# A two-helix minibinder against a bacterial tRNA-uridine aminocarboxypropyltransferase

The starting design is a 65-residue minibinder, two helices joined by a short loop, that lies across a bacterial tRNA-uridine aminocarboxypropyltransferase. Nothing here is measured: the complexes are predicted, and effects on binding are inferred from how their interfaces score.

Target sequence: MPPRAARPPRCTRCNLAKHLCLCAEVPQVETRTRFVFLQHVMEVSKRSNTGGVAAIALSNAKLLIHGSMAGTLDMEILSEPGTWLLFPDGPTAPPDAPPPRQVVVLDANWSQARRMTQRLPELRALPRLVLPPPEPGLLMLREPSHPAGMSTLDAVARAVALLEGPEVAAPLARLAALRVRRIADCGTLN

Starting design: NRKYTEEQKEWVRQELIEENEYELTEAIKVLKELNGKSSELYTKQIIEGIKGYTKTIKELKKLSQ

A model of the two together, with the target as the first chain:
Amino acid sequence: MPPRAARPPRCTRCNLAKHLCLCAEVPQVETRTRFVFLQHVMEVSKRSNTGGVAAIALSNAKLLIHGSMAGTLDMEILSEPGTWLLFPDGPTAPPDAPPPRQVVVLDANWSQARRMTQRLPELRALPRLVLPPPEPGLLMLREPSHPAGMSTLDAVARAVALLEGPEVAAPLARLAALRVRRIADCGTLN
Amino acid sequence: NRKYTEEQKEWVRQELIEENEYELTEAIKVLKELNGKSSELYTKQIIEGIKGYTKTIKELKKLSQ
């Protein structure tokens, strides 16, 4: 393998690599549902992580850091009534439950997210919000359909569509599509 | 459309390969650990993830020099 290319400068607002920065295109999306992003500390320095962008786009959002030496002080928010976890495995909500008041989103790669669900008592018992599989014809050349393999931005856009409808999610879905196009314009996949 | 330098393109390709290879390795480990103990839906999602990571890695490596 050739040597790893030098790390590019990153945008100070969205934390993406500057050449992939989405800030000029970030919408403001209002949702009834609160989104609580629990960002794994190893993701803070990544120039490809989209959780920061998703958190900026959602007016009703909070971002918490997990795994730093300082820890996170706001884990109590995860215990509020009506909290569900966006993750495909774990407890299901009762069939007659109202929609979640807030959704925890693990801003982490798939293996980190799985470990967080196992290690954190605040997450273990939360009812799961499970995303439906993507339409096969719509995702032929995209990232894997597994939620843990999606970017955080992709997962959030799909969660908003599920919970609040496609019209509310549309600006986020467009932002996610823009990210894919920018990656493709770099001469990569898609 | 934006114009990108060759270094910017190479960084993106390497970042995606690295992330997908890591996740592929982890997904295979999880699939072995589950061995029928988890829901059919979750197991299918992991298998689809493995297929996706493998395809993505292959395509990205095809673009390298």

Helix 1 supplies most of the interface. Near its beginning, binder W11 nestles among target A5, P8, A17, H19 and R47, while binder E15 and E18 form salt bridges with target R4. Farther along, binder E23, A27 and V30 gather around target W110, joined by I46 from helix 2. The connecting loop reaches target D89. Every swap is in the binder, and the starting design is the first lead.

## Helix 1 and the W110 patch

E10D/E15F/A27P produces a large predicted loss. The complex is too uncertain for its contacts to be read. Phenylalanine cannot reproduce E15's salt bridge to target R4 or hydrogen bond to target S48, and proline may distort the helix where A27 meets target W110. Either could matter, and the shortening of peripheral E10 is not tested separately.

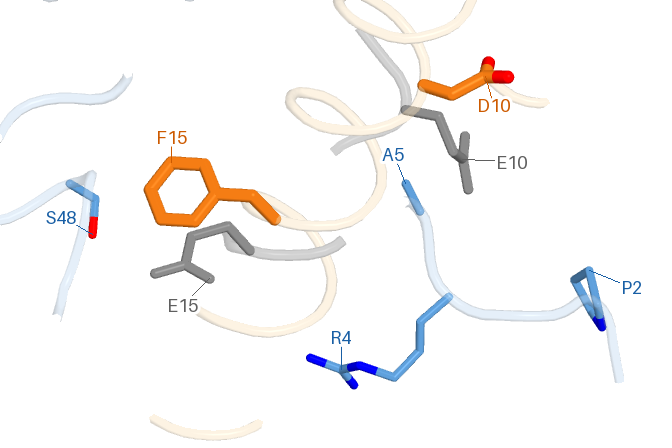
E15F and E10D near target R4, A5 and S48, with old side chains gray, new ones orange and target residues blue. Only one of the repeated predictions is pictured each time, with dashes for its possible hydrogen bonds; the description keeps to bonds found in a majority of the models.

R13K/Q14M leaves predicted affinity about the same. Binder position 13 trades a glancing contact with target T188 for one with G187. Methionine gives up Q14's hydrogen bonds to target R4 and the backbone of P3 and A5. Those bonds may be dispensable, or new binder contacts around target P88, D89 and W110 may compensate.

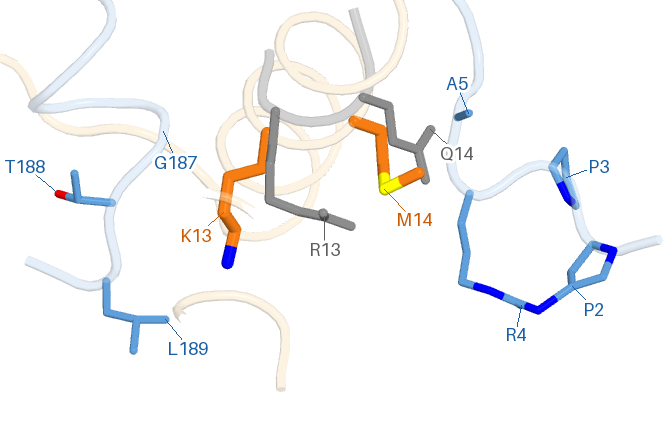
Q14M and R13K with target P3, R4, A5, G187 and T188.

Y53N comes out level in the prediction. The tyrosine only grazes target W110 and G149, and asparagine still brushes W110, so the ring seems to contribute little in this design.

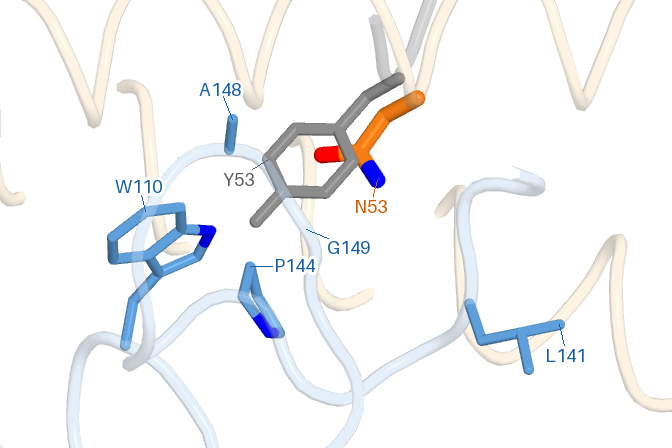
Y53N beside target W110 and G149.

With L34D, the score is essentially unchanged. Aspartate turns a faint contact with target R114 into a salt bridge. Binder E33 already pairs with that arginine, which may leave little for a second acid to add.

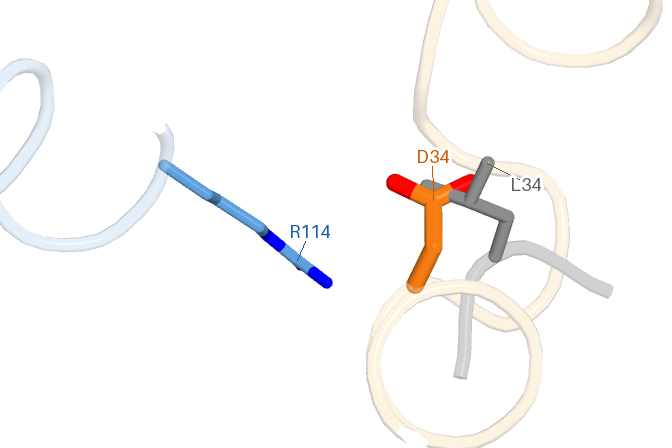
L34D beside target R114.

## The middle of helix 1 and the flanks of the interface

E19L/E23L/E48A is inferior by the score, and its placement on the target is unreliable. Binder E19 had a salt bridge to target K46, E23 lay against target N109 and W110, and E48 had no lasting contact. Removing these acids may spoil the charge match to a basic surface, though no single swap can be blamed.

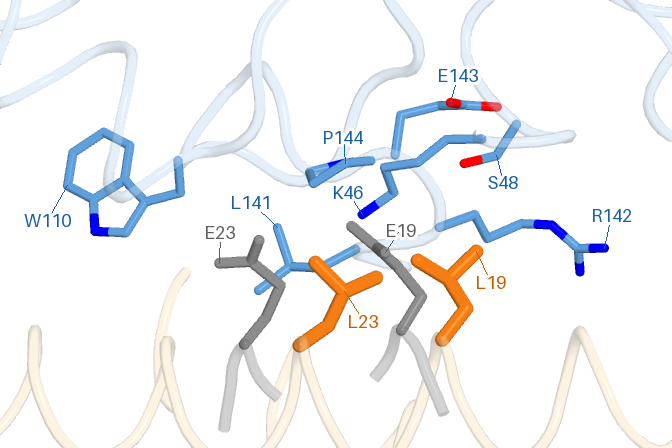
E23L and E19L with target K46, S48 and W110.

R13K/L16F/E23T brings neither a predicted gain nor a loss. K13 again skims target G187. The larger F16 reaches target L141, R142 and I183, while T23 leaves target N109 and W110 for P144. The effects may cancel, but glutamate is not indispensable at binder position 23 in this combination.

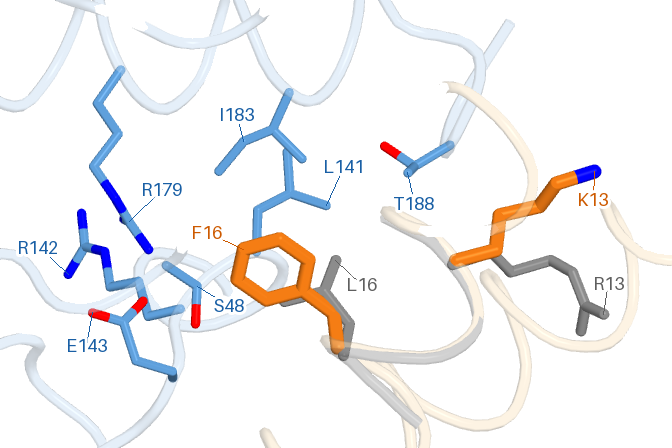
L16F and R13K with target L141, R142, I183 and T188.

V12S ties with the current lead in the prediction. Valine rests against target H19, C186 and T188, whereas serine keeps the C186 contact and hydrogen-bonds to H19. A polar bond plausibly makes up for the lost nonpolar surface.

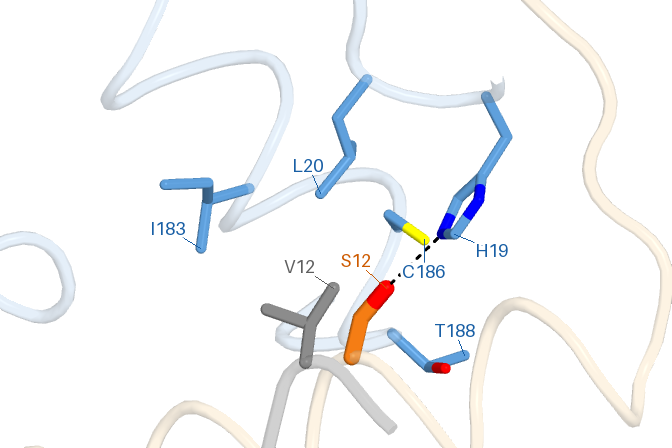
V12S among target H19, C186 and T188.

After K55V, predicted affinity holds steady. The lysine only brushes target M140 and valine has no consistent partner, as suits a peripheral position. The starting design remains the lead.

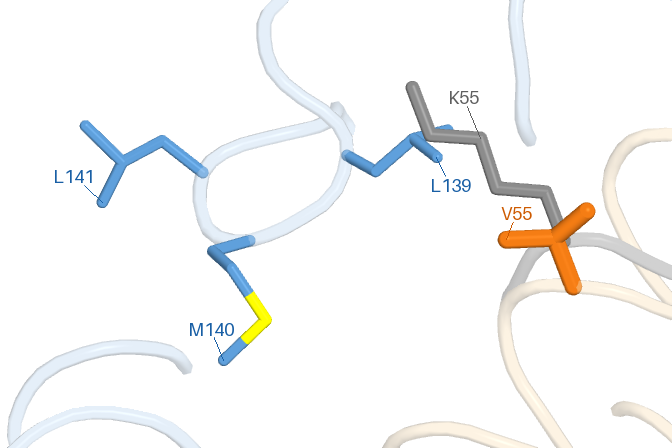
K55V near target M140.

## The target's N-terminal loop and the length of helix 1

E10R comes out ahead in the prediction and becomes the current lead. Glutamate hardly reaches target P2 and A5, but arginine lies against A5 and hydrogen-bonds to the backbone of target P3. Its long side chain can donate to a carbonyl that glutamate cannot, a likely reason for the gain. Binder R13 also picks up a hydrogen bond to the backbone of target G187.

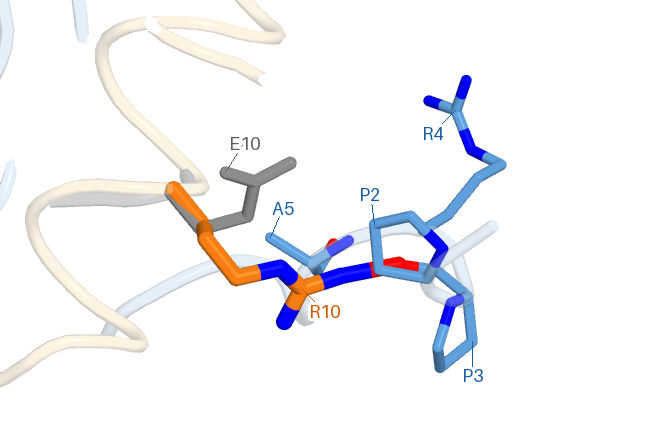
E10R alongside target P2, P3, R4 and A5.

With E15I/E23K/S39R, predicted affinity decreases sharply, and no dependable binding arrangement emerges. In the current lead, binder E15 hydrogen-bonds to target S48, E23 bonds to target N109 and the S111 backbone, and S39 lightly touches target D89. Losing those bonds while adding positive charge near a basic surface is a plausible cause.

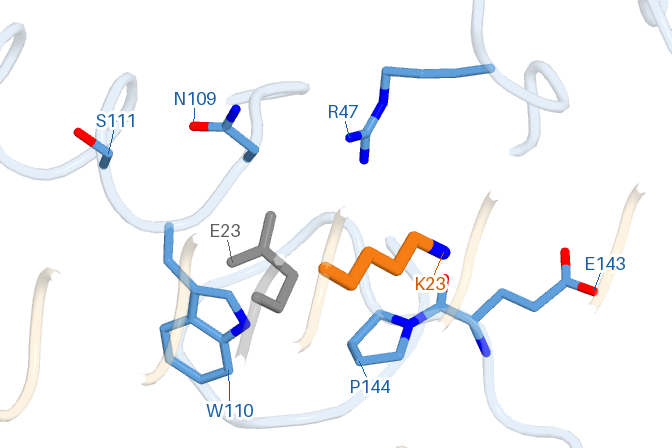
E23K with target R47, N109, W110 and S111.

K9P/V30L is far inferior by the score. The prediction cannot settle where the binder sits. Binder K9 had leaned on target C186, and V30 on target W110 and R114. Proline removes a backbone hydrogen-bond donor within helix 1 and is the likelier culprit, although leucine could also crowd W110.

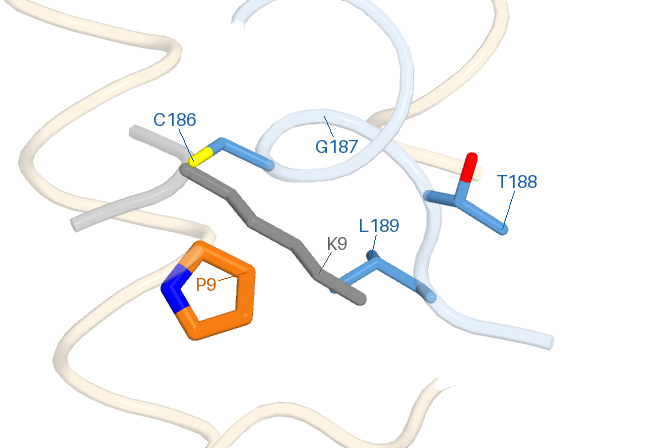
K9P near target C186, G187 and T188.

Q8T/R10I gives a predicted loss. Threonine preserves Q8's contact with target H19, but isoleucine keeps neither of R10's contacts with target P3 and A5. Binder Q14 also loses its bond to the A5 backbone. This fits a useful role for R10, though Q8T may contribute to the loss.

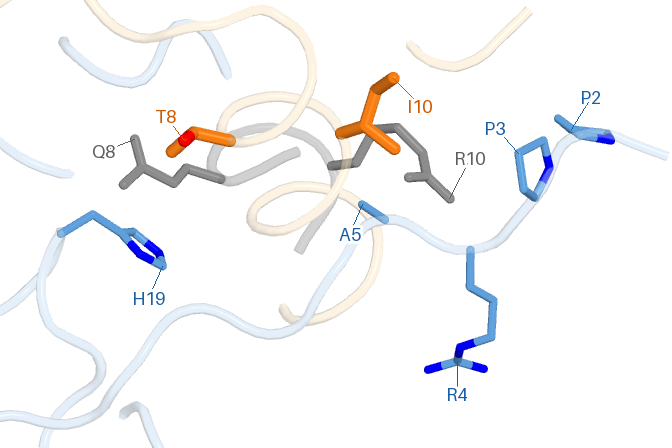
Q8T and R10I with target P3, A5 and H19.

## The connecting loop and the H19 and S111 surfaces

V12T/K37S/S38N is superior by the score, and all three swaps carry forward. Threonine stays against target C186 and adds a hydrogen bond to target H19. In the binder's loop, S37 comes just within reach of target D89, and N38 replaces a faint contact with a hydrogen bond to it. Serine at binder position 12 also bonded to H19 without a predicted gain, so threonine's extra methyl group or the loop swaps may make the difference.

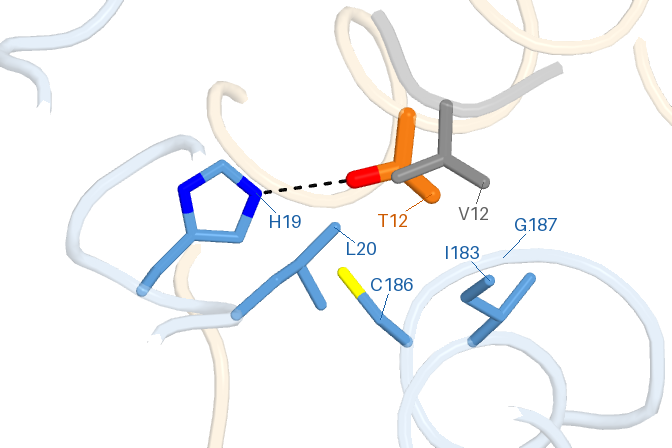
V12T among target H19, C186 and G187.

K9P/E26Y/L63Y falls far behind in the prediction, leaving no trustworthy interface. The swaps affect binder K9 at target C186, L63 at target T188, and E26, which touches target N109 and hydrogen-bonds to S111. Both designs with K9P fare badly, which suggests helix disruption, but the bulky tyrosines may also interfere.

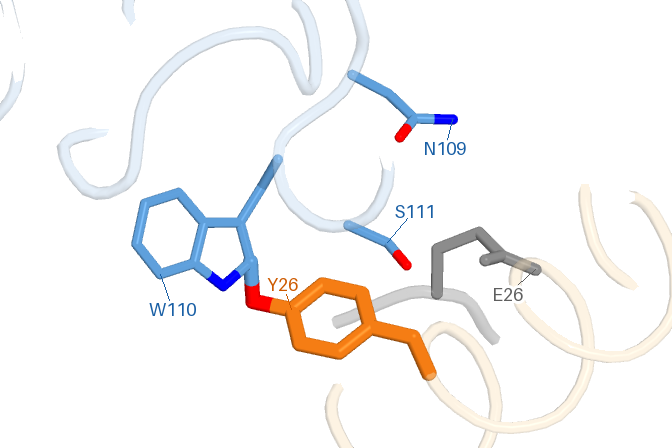
E26Y facing target N109, W110 and S111.

For E26D/V30K/G49H, the predicted loss is large. The binder shifts on the target. D26 keeps the hydrogen bond to target S111 and adds bonds to the backbone of W110 and S111. K30 retains target W110 but loses valine's contacts with S111 and R114, perhaps through repulsion from the arginine. H49, like the glycine, has no stable partner. Farther away, binder K9 leaves target C186 and E19 loses its salt bridge to target K46, so the local bonds may come at the expense of overall fit.

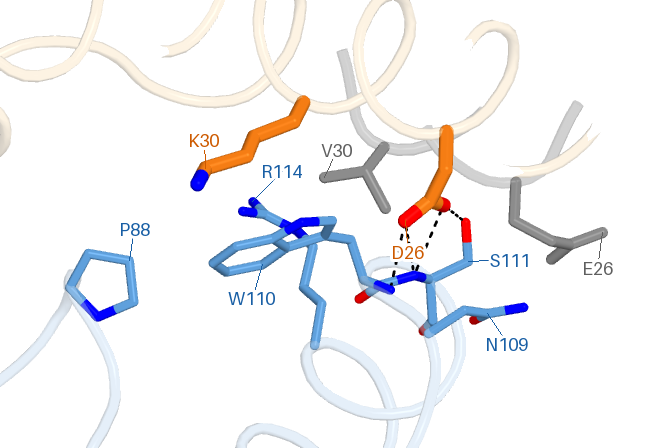
E26D and V30K with target W110, S111 and R114.

## Around N109 and W110, and the edges of the site

With Y22I/I46L, predicted affinity increases, and this design takes over as the current lead. Isoleucine gives up Y22's hydrogen bond to target N109 and now only skims it, while L46 rests on target W110 as I46 did. These contacts do not explain the gain. Leucine's greater helix propensity or a better fit may help, but neither swap is tested alone.

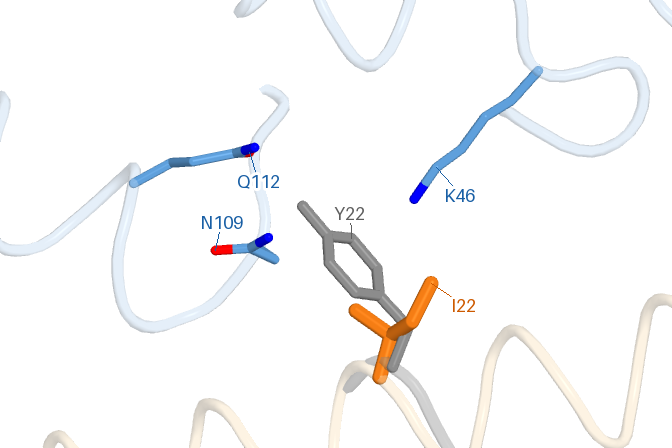
Y22I near target K46, N109 and Q112.

Q14L makes no appreciable difference to the score and is not kept. Leucine only grazes target P3 and A5, where glutamine hydrogen-bonds to the backbone. Together with the earlier methionine, this suggests that those bonds add little net benefit.

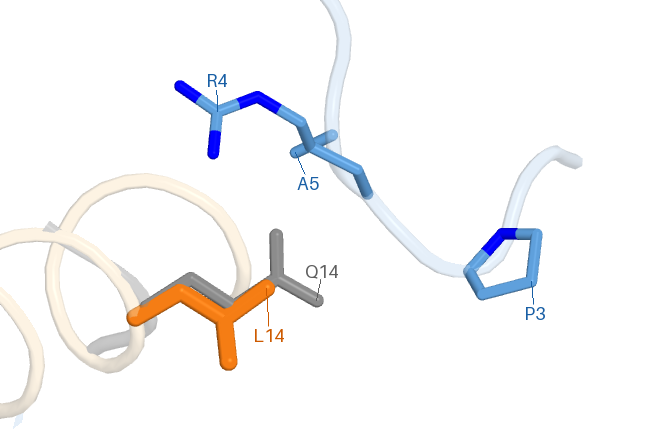
Q14L beside target P3, R4 and A5.

T56A also finishes even in the prediction and is left out. Threonine has only a slight contact with target H146 and P147, and its loss appears to cost little.

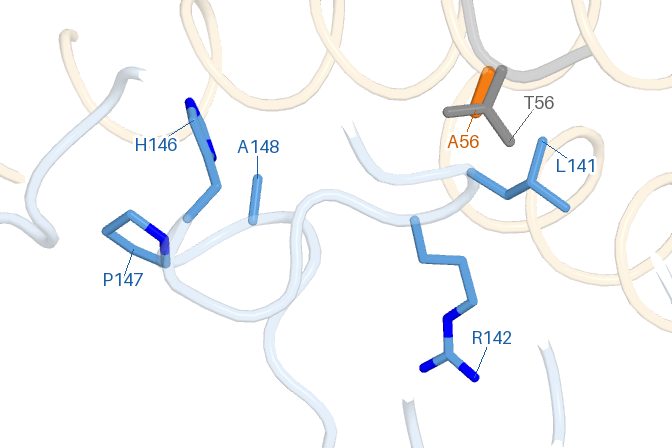
T56A near target H146 and P147.

## The complete interface

The best design carries E10R/V12T/Y22I/K37S/S38N/I46L. It comes out far ahead of the start in the prediction, with a confidently modelled interface.

Final design: NRKYTEEQKRWTRQELIEENEIELTEAIKVLKELNGSNSELYTKQLIEGIKGYTKTIKELKKLSQ

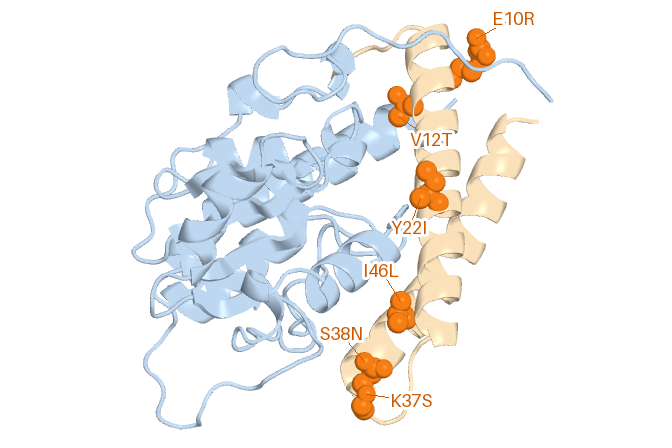
The final complex, with the target pale blue, the binder pale orange and the side chains that differ from the start shown as orange spheres.

The predictions favor an unbroken first helix running from the target's N-terminal loop to W110. At one end, the best-supported choice is arginine at binder position 10, bonding to the backbone of target P3. Binder W11 has broad contacts beside it, although it was never varied. Position 12 accepts a small side chain, with threonine able to meet both target H19 and C186.

At the other end, target W110 is surrounded by nonpolar and aromatic binder residues: A27, V30, Y42, L46 and Y53. Polar N38 and S39 in the binder's loop engage target D89 and the P88 backbone. Along helix 1, the favored design keeps glutamates at positions 15, 19, 23 and 26 facing target S48 and the N109–S111 stretch, and at 18 and 33 facing target R4 and R114. Binder positions 14, 34, 55 and 56 tolerate the swaps tried.

The predictions argue against prolines within helix 1, removing several of its acids together, and placing lysine at binder position 23 or 30, though each warning rests on combined swaps. Extra hydrogen bonds or salt bridges do not by themselves ensure a predicted gain.